User: The target is a bacterial DUF4325 domain-containing protein.

Target sequence: MKETIKKSVYQIVGNSLCVEADDGLKVSAIVSEFIKNKQPIDLSFLNVQMLTSAFLNTAIGILYRDFSENDIKEYLSVSDIDATDAVLLKRVVSTAKIFYSDPDRIRNSLKEVLEESK

Starting nanobody: EVQLVESGGGLVKPGGSLRLSCAASGFTFEVLVQAWFRQAPGKEREFVSKIRRDGSISYADSVKGRFTISRDNAKNSLYLQMNSLRAEDTAVYYCARLVVVDGRERVIWGQGTLVTVSS

Predicted complex (target, then binder):
Amino acid sequence: MKETIKKSVYQIVGNSLCVEADDGLKVSAIVSEFIKNKQPIDLSFLNVQMLTSAFLNTAIGILYRDFSENDIKEYLSVSDIDATDAVLLKRVVSTAKIFYSDPDRIRNSLKEVLEESK
Amino acid sequence: EVQLVESGGGLVKPGGSLRLSCAASGFTFEVLVQAWFRQAPGKEREFVSKIRRDGSISYADSVKGRFTISRDNAKNSLYLQMNSLRAEDTAVYYCARLVVVDGRERVIWGQGTLVTVSS
């Protein structure tokens, strides 16, 4: 059983402002490698001072596109997050689970394409 | 659109006090966080203090007990009372807001006000 490796979101991003989707992609790229290698990772939110859903969608939410909920639950944990930010993270995760498992997402995208064709 | 304008910076001796103000002008959106950051010459911008929408407050360890953040929602303003100032507090101080515009979160920055602490 591999021991959990702690990674600082602040250090990955290089900023206490975790607000940009592109910065979130830096986090999910690292987490994805840990999950692929079956290596437990703990993401620490210490020193994160602003946190947005745009960042969290690409940092954590996008993982539900590529990995099963069981794999994410097994390998990814979160620490040092305050109560307000934890509520935001819960909402992002709940939405991502629904969004990436929803077959109507594909149907609705096709509907939008057909409507734009005039 | 919202513009943030800081004021109240200046030259002060060590041990002195200053009160910074940040006035928002223009159309007001939903405000999630109001904050102060600072940047000393040759250093990265660093967090000073924030107020969340629910009123909860956080301070950087380096300013805890010396600085007090406050807001006046009726005047659309944010304040930073800085007491017991030290040379290492010398920086350009920025106010920032995390707001919601058209369902998207955005950070808005002021232009900054210079605080110099020197004997």

All structures and binding outcomes discussed here are computed predictions, not measurements.

With each chain numbered sequentially, the first mutation is Val33Ile in the binder's CDR1, where valine rests against target Met50. How does it fare?

Expert: Predicted binding is improved, and this variant becomes the baseline. Ile33 still meets Met50, while binder Glu105 stops packing against target Ser53. The extra carbon probably fits the hydrophobic methionine better.

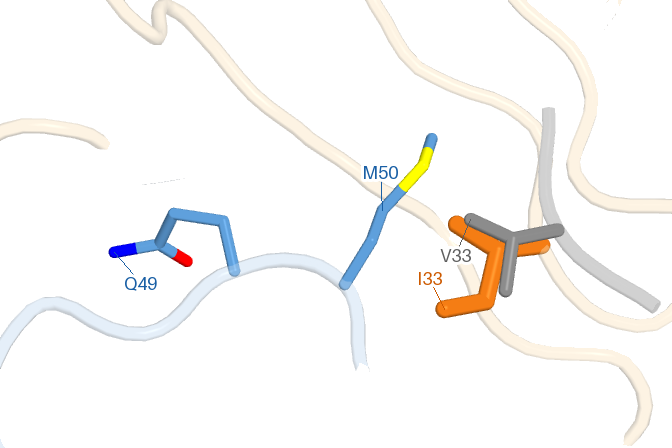
Val33Ile near target Gln49 and Met50, with the old side chain gray, the new one orange and target residues blue. Each close-up shows one of several predicted models, with close polar atoms joined by dashes; the description keeps to bonds found in a majority of the models.

User: Arg52 in CDR2 forms salt bridges with target Asp82 and Asp85 and touches Thr84. Val107 in CDR3 contacts target Val19 and Met50. What about Arg52Trp with Val107Ala?

Expert: This variant is far inferior by the score, and no reliable binding pose emerges. Losing the positive charge beside two aspartates could be responsible, as could shrinking a hydrophobic contact.

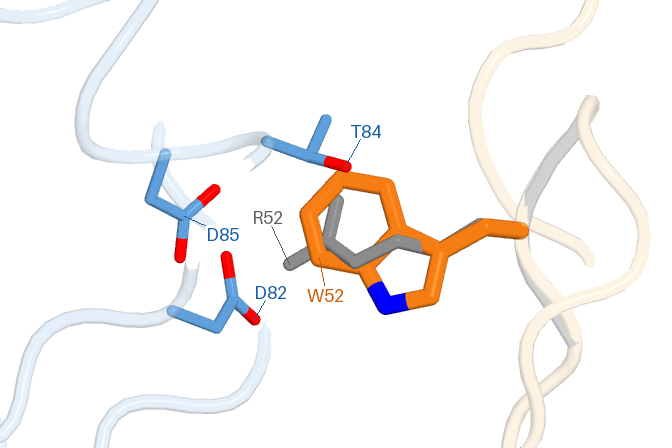
Arg52Trp overlaid on the baseline pose, beside target Asp82, Thr84 and Asp85.

User: Suppose Arg52Tyr comes with Asp54Tyr, at a CDR2 position that only grazes target Thr84.

Expert: Predicted binding is greatly reduced, again without a dependable pose. Both variants with an aromatic residue at 52 give up its charge, which suggests that this acidic patch prefers a positive partner.

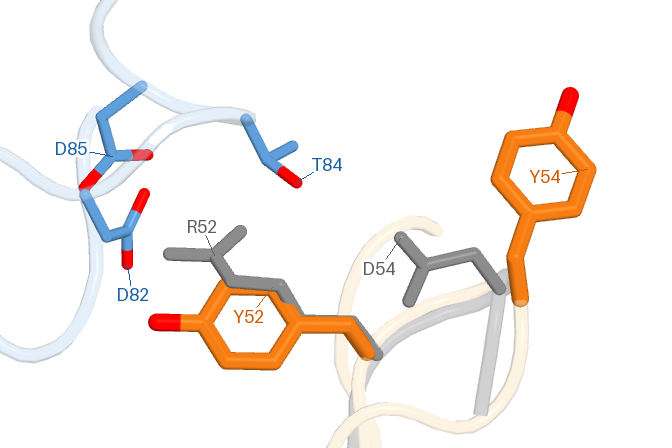
Arg52Tyr and Asp54Tyr overlaid on the baseline pose, near target Asp82, Thr84 and Asp85.

User: How about Arg52Lys with Glu105Asn? Glu105 in CDR3 lies against target Thr52 and hydrogen-bonds to Ser53.

Expert: The pair is superior by the score and becomes the baseline. Lys52 keeps only the salt bridge to target Asp82. Asn105 touches target Leu88, and its backbone hydrogen-bonds to the backbone and side chain of Ser53. Binder Phe37, Glu44 and Arg104 gain contacts with target Met50, Asn15 and Ser53 respectively, while Ile33 loses Met50. Backbone pairing with the charge at 52 preserved may explain the gain, but neither mutation is tested alone.

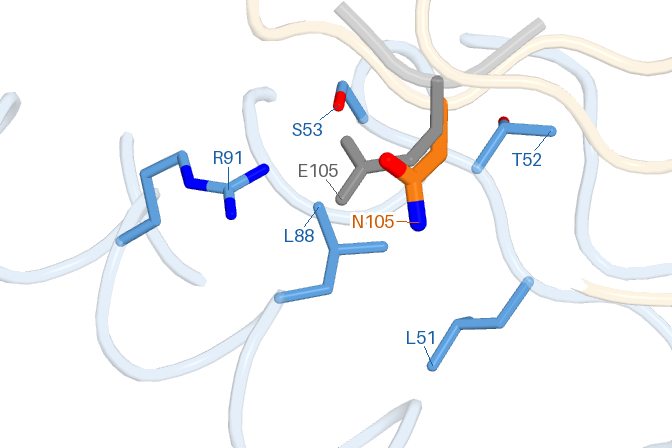
Glu105Asn near target Thr52, Ser53 and Leu88, with the old binder overlaid on the new pose.

User: In CDR3, Arg104 now touches target Ser53, and Arg106 hardly reaches target Thr52. What do Arg104Tyr and Arg106Thr do?

Expert: Predicted binding is greatly improved, and both mutations join the baseline. Each position keeps much the same contact. Binder Ile33 regains target Met50, while Leu98 and Val107 ease away from it. The contacts do not explain so large a gain, though a ring may suit the helix around Ser53 better than a flexible, charged chain.

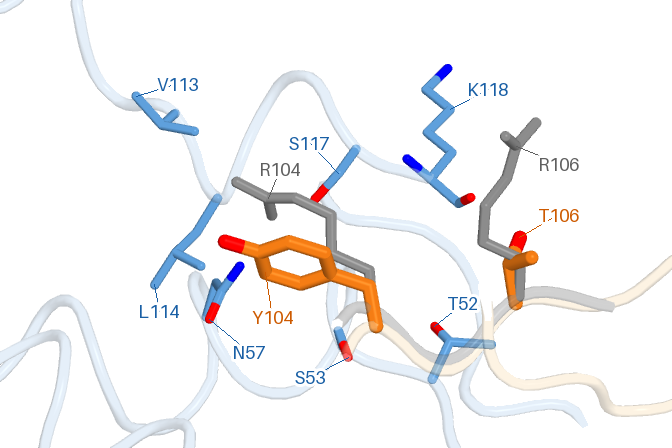
Arg104Tyr and Arg106Thr near target Thr52, Ser53 and Asn57.

User: Tyr104 leans on target Ser53, and Asn105 pairs with that serine's backbone. What if Tyr104Arg and Asn105Glu restore the original residues?

Expert: The result is far inferior by the score. Arg104 has no stable contact, and Glu105 meets target Thr52 and Ser53 without the backbone pairing. Framework residues Glu44 and Arg45 also lose their hold around target Asn15 and Leu17, suggesting that this stretch of CDR3 helps seat the whole nanobody.

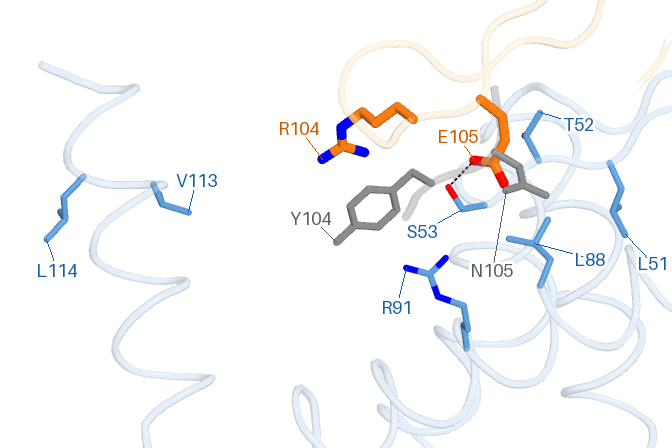
Tyr104Arg and Asn105Glu near target Thr52, Ser53 and Leu88.

User: And Tyr104Lys with Asn105Gln, replacing the same two partners of target Ser53?

Expert: Predicted binding is sharply reduced. The pose shifts, Lys104 finds no lasting partner, and Gln105 hydrogen-bonds to target Tyr10 and Ser16 instead. Binder Ile33 and Arg45 lose their packing against target Met50 and Leu17. The new bonds apparently cannot replace the earlier arrangement.

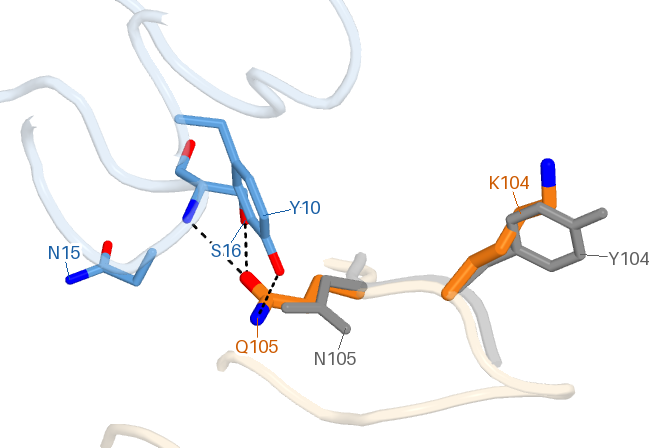
Tyr104Lys and Asn105Gln with target Tyr10, Asn15 and Ser16, the old binder overlaid on the new pose.

User: Leu98 in CDR3 only brushes target Met50, Leu51 and Thr52, and Thr106 brushes Thr52. What happens with Leu98Tyr and Thr106Glu?

Expert: By the score, this variant is far inferior. Tyr98 packs against all three residues and hydrogen-bonds to the Leu51 backbone, while Glu106 stays peripheral. Binder Val107 loses target Val19, so the ring may gain its contacts at a neighbour's expense, although the new charge could also hurt.

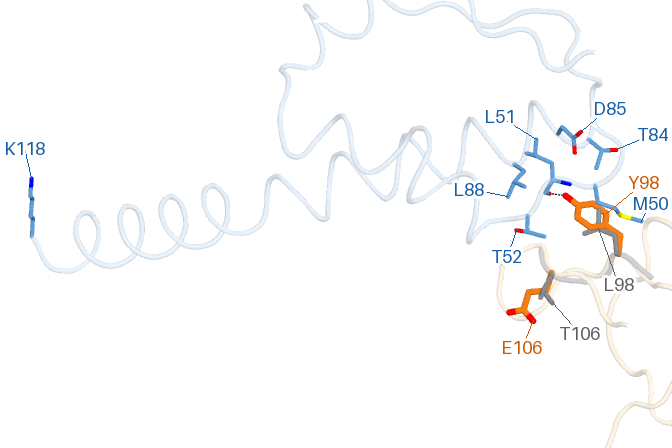
Leu98Tyr and Thr106Glu near target Met50, Leu51 and Thr52.

User: What about Leu98Trp at that lightly touching position, with Asn105Gln at the contact with target Ser53 and Leu88?

Expert: Predicted binding is greatly reduced, and the nanobody cannot be placed with confidence. Tryptophan may be too bulky, and the longer amide may unsettle the loop, but their effects cannot be separated.

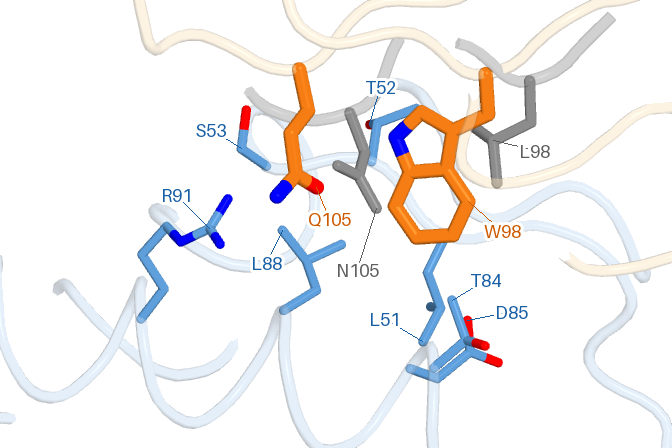
Leu98Trp and Asn105Gln with target Leu51, Thr52, Ser53 and Leu88.

User: Back at the two residues facing target Ser53, how does Tyr104Lys with Asn105Glu compare?

Expert: It is far inferior to the baseline by the score. Lys104 makes no consistent contact. Glu105 touches target Thr52 and bonds to Ser53 through its side chain, while binder Glu44 and Arg45 lose their contacts around target Asn15 and Leu17. Side-chain bonds may be a poor substitute for backbone pairing, though the ring is missing too.

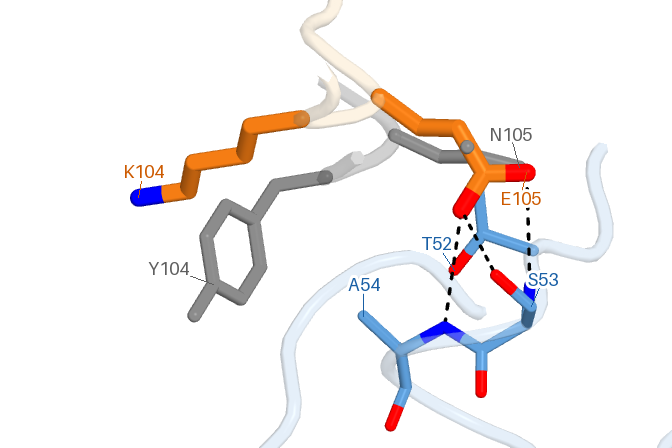
Tyr104Lys and Asn105Glu near target Thr52, Ser53 and Ala54, with the old binder overlaid on the new pose.

User: What if Asn105 stays, and Tyr104Arg and Thr106Lys change its neighbours beside target Ser53 and Thr52?

Expert: Predicted binding is reduced. Arg104 touches Ser53 and adds a salt bridge to target Glu116, while Lys106 scarcely meets Thr52. This nearly restores the earlier pair of arginines, and it suggests that two positive residues here are less suitable even with an extra salt bridge.

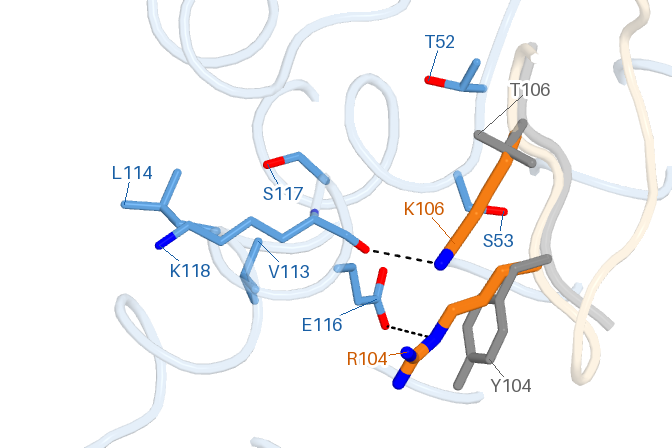
Tyr104Arg and Thr106Lys near target Thr52, Ser53 and Glu116.

User: Tyr104Phe removes only the hydroxyl from the ring against target Ser53. Does that matter?

Expert: Predicted binding is essentially unchanged, and the baseline keeps tyrosine. Phe104 holds the same contact, and binder Leu98 settles against target Met50. The hydroxyl therefore seems dispensable.

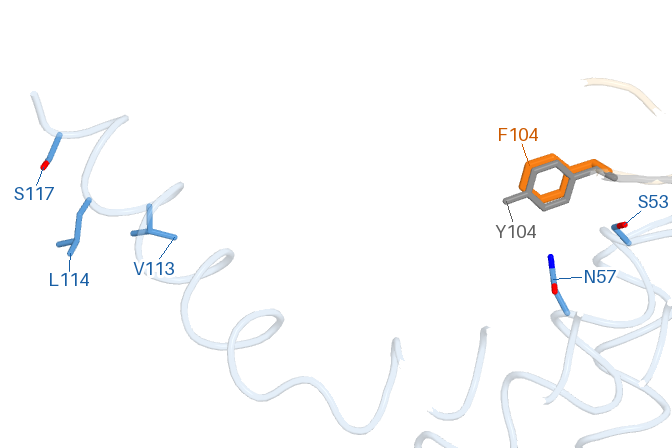
Tyr104Phe near target Ser53, Asn57, Val113 and Leu114.

User: Leu98 skims target Met50 through Thr52, and Asn105 bonds to target Ser53. What comes of Leu98Met with Asn105Leu?

Expert: The variant is far inferior by the score and has no trustworthy pose. Leucine is close to asparagine in size, so polarity at 105 may matter, but the methionine could also be responsible.

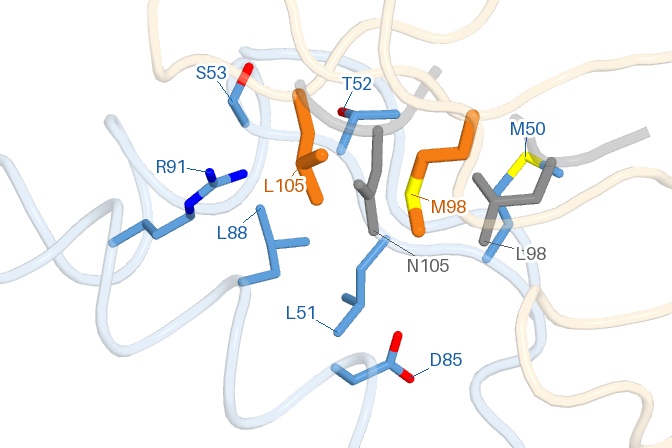
Leu98Met and Asn105Leu with target Met50, Ser53 and Leu88.

User: Ala35 in CDR1, like Leu98, only just reaches target Met50. How do Ala35Ile and Leu98Ile fare?

Expert: Predicted binding is strongly reduced. Both isoleucines press against Met50, but binder Ile33 and Phe37 lose it. Binder Trp109 gains target Val19, and Glu44 loses its bond to target Asn15. The branched side chains may crowd out the methionine's existing partners.

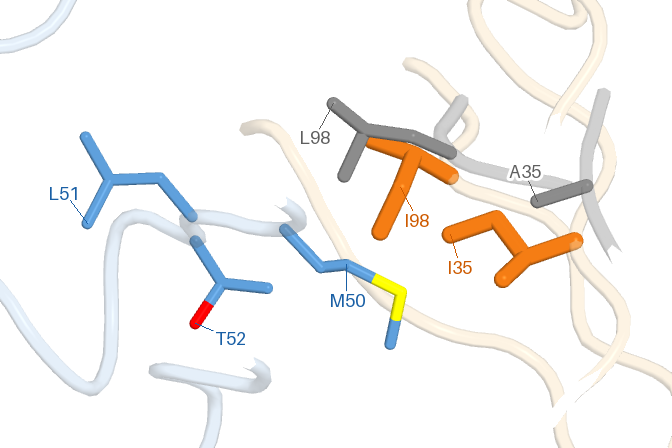
Ala35Ile and Leu98Ile near target Met50, Leu51 and Thr52.

User: What about Tyr104Gln at the contact with target Ser53, plus Thr106Tyr on the fringe of target Thr52?

Expert: That combination is far inferior by the score. Both positions keep similar contacts, and binder Leu98 and Val107 even gain target Met50. The contacts offer no clear explanation, though the result fits a preference for a ring specifically at 104.

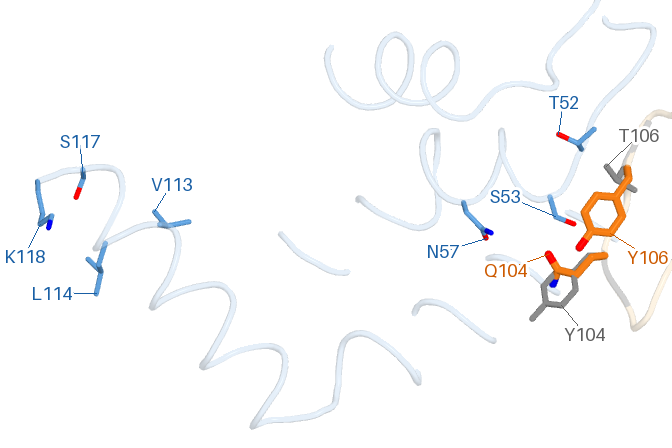
Tyr104Gln and Thr106Tyr near target Thr52, Ser53 and Asn57.

User: The backbone of Gly103 in CDR3 hydrogen-bonds to target Arg91. What does Gly103Leu do alongside Ala35Thr, at the edge of target Met50?

Expert: Predicted binding is greatly reduced. Leu103 loses the hydrogen bond, and Thr35 takes up Met50 as binder Ile33 loses it. New bonds from Asn105 to the target backbone at Leu51 and Ser53 do not compensate. Glycine may allow a loop shape that leucine resists, or position 35 may need to stay small.

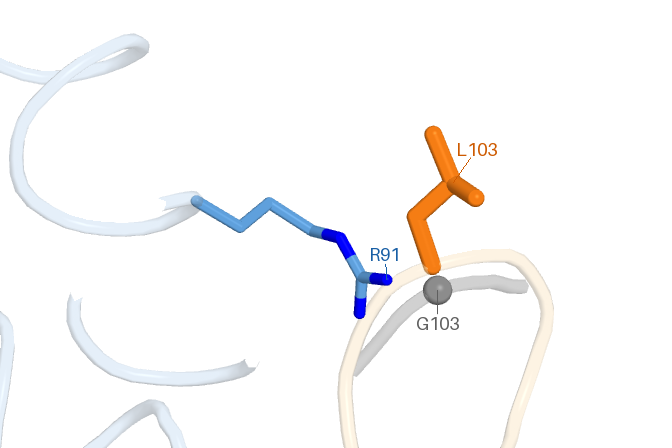
Gly103Leu beside target Arg91.

User: And Gly103Glu at that bond to target Arg91, together with Val107Tyr, where valine sits against target Val19?

Expert: This one is far inferior by the score, with no convincing pose. Glutamate could in principle pair with arginine, but losing glycine's flexibility or adding bulk at 107 may outweigh that.

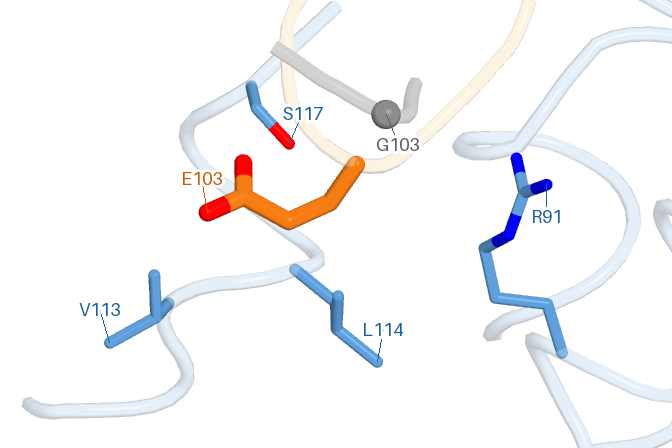
Gly103Glu overlaid on the baseline pose, near target Arg91, Val113 and Leu114.

User: How does the contact with target Ser53 respond when Tyr104Arg accompanies Asn105Gln?

Expert: Predicted binding is heavily reduced. The nanobody adopts a different pose, with Arg104 lacking a steady partner and Gln105 bonding to target Tyr10 and Ser16. As with lysine and glutamine here, the loop seems to lose its anchor at Ser53.

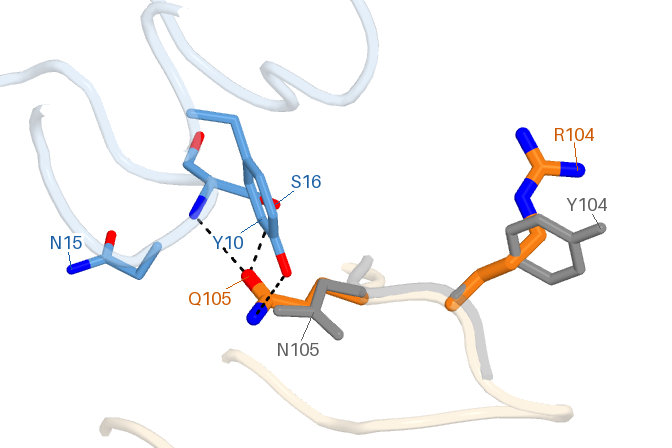
Tyr104Arg and Asn105Gln with target Tyr10, Asn15 and Ser16, the old binder overlaid on the new pose.

User: What if Tyr104 stays, with Asn105Gln at the contact with target Ser53 and Leu88, and Thr106Leu at the faint one with target Thr52?

Expert: The variant is far inferior by the score. Gln105 keeps the backbone bonds to Ser53 and the contact with Leu88, and Leu106 remains marginal, so the contacts leave the drop unexplained.

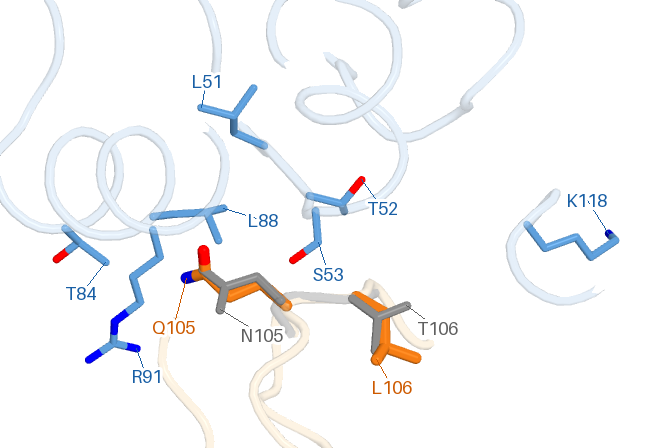
Asn105Gln and Thr106Leu near target Thr52, Ser53 and Leu88.

User: Which design is best overall, and what does this target want from a binder?

Expert: The best is the baseline carrying Val33Ile, Arg52Lys, Arg104Tyr, Glu105Asn and Arg106Thr. Its predicted binding is greatly improved over the start, and its interface is modelled with confidence.

Final sequence: EVQLVESGGGLVKPGGSLRLSCAASGFTFEVLIQAWFRQAPGKEREFVSKIKRDGSISYADSVKGRFTISRDNAKNSLYLQMNSLRAEDTAVYYCARLVVVDGYNTVIWGQGTLVTVSS

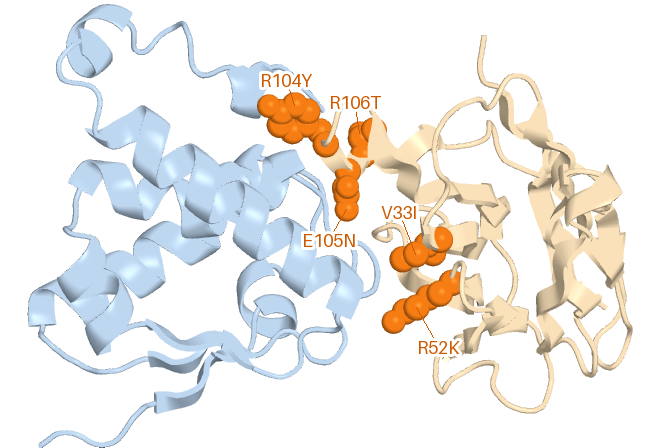
The whole final complex, with the target pale blue, the binder pale orange and side chains that differ from the start as orange spheres.

The predictions favor a CDR3 anchored at target Ser53, with tyrosine or phenylalanine at binder position 104 and asparagine at 105, which pairs backbones with Ser53 and touches target Leu88. They also favor glycine at 103, bonding to target Arg91, and a positive residue at 52, lysine in the best design, facing target Asp82.

Hydrophobic contacts carry much of the rest. Binder Ile33 and Phe37 meet target Met50, Val107 meets target Val19, and Phe37, Arg45 and Trp109 surround target Leu17. Binder Glu44 and Arg45 bond to target Asn15, while Phe47 and Lys50 engage target Gln49, though none of these four is varied.

The predictions disfavor aromatics at 52, long polar or charged residues at 104, enlarging Ala35, and replacing Leu98, Gly103, Asn105, Thr106 or Val107. These lessons come from paired mutations, so individual blame is uncertain. Added contacts are no guarantee of better predicted binding, especially when they displace existing ones.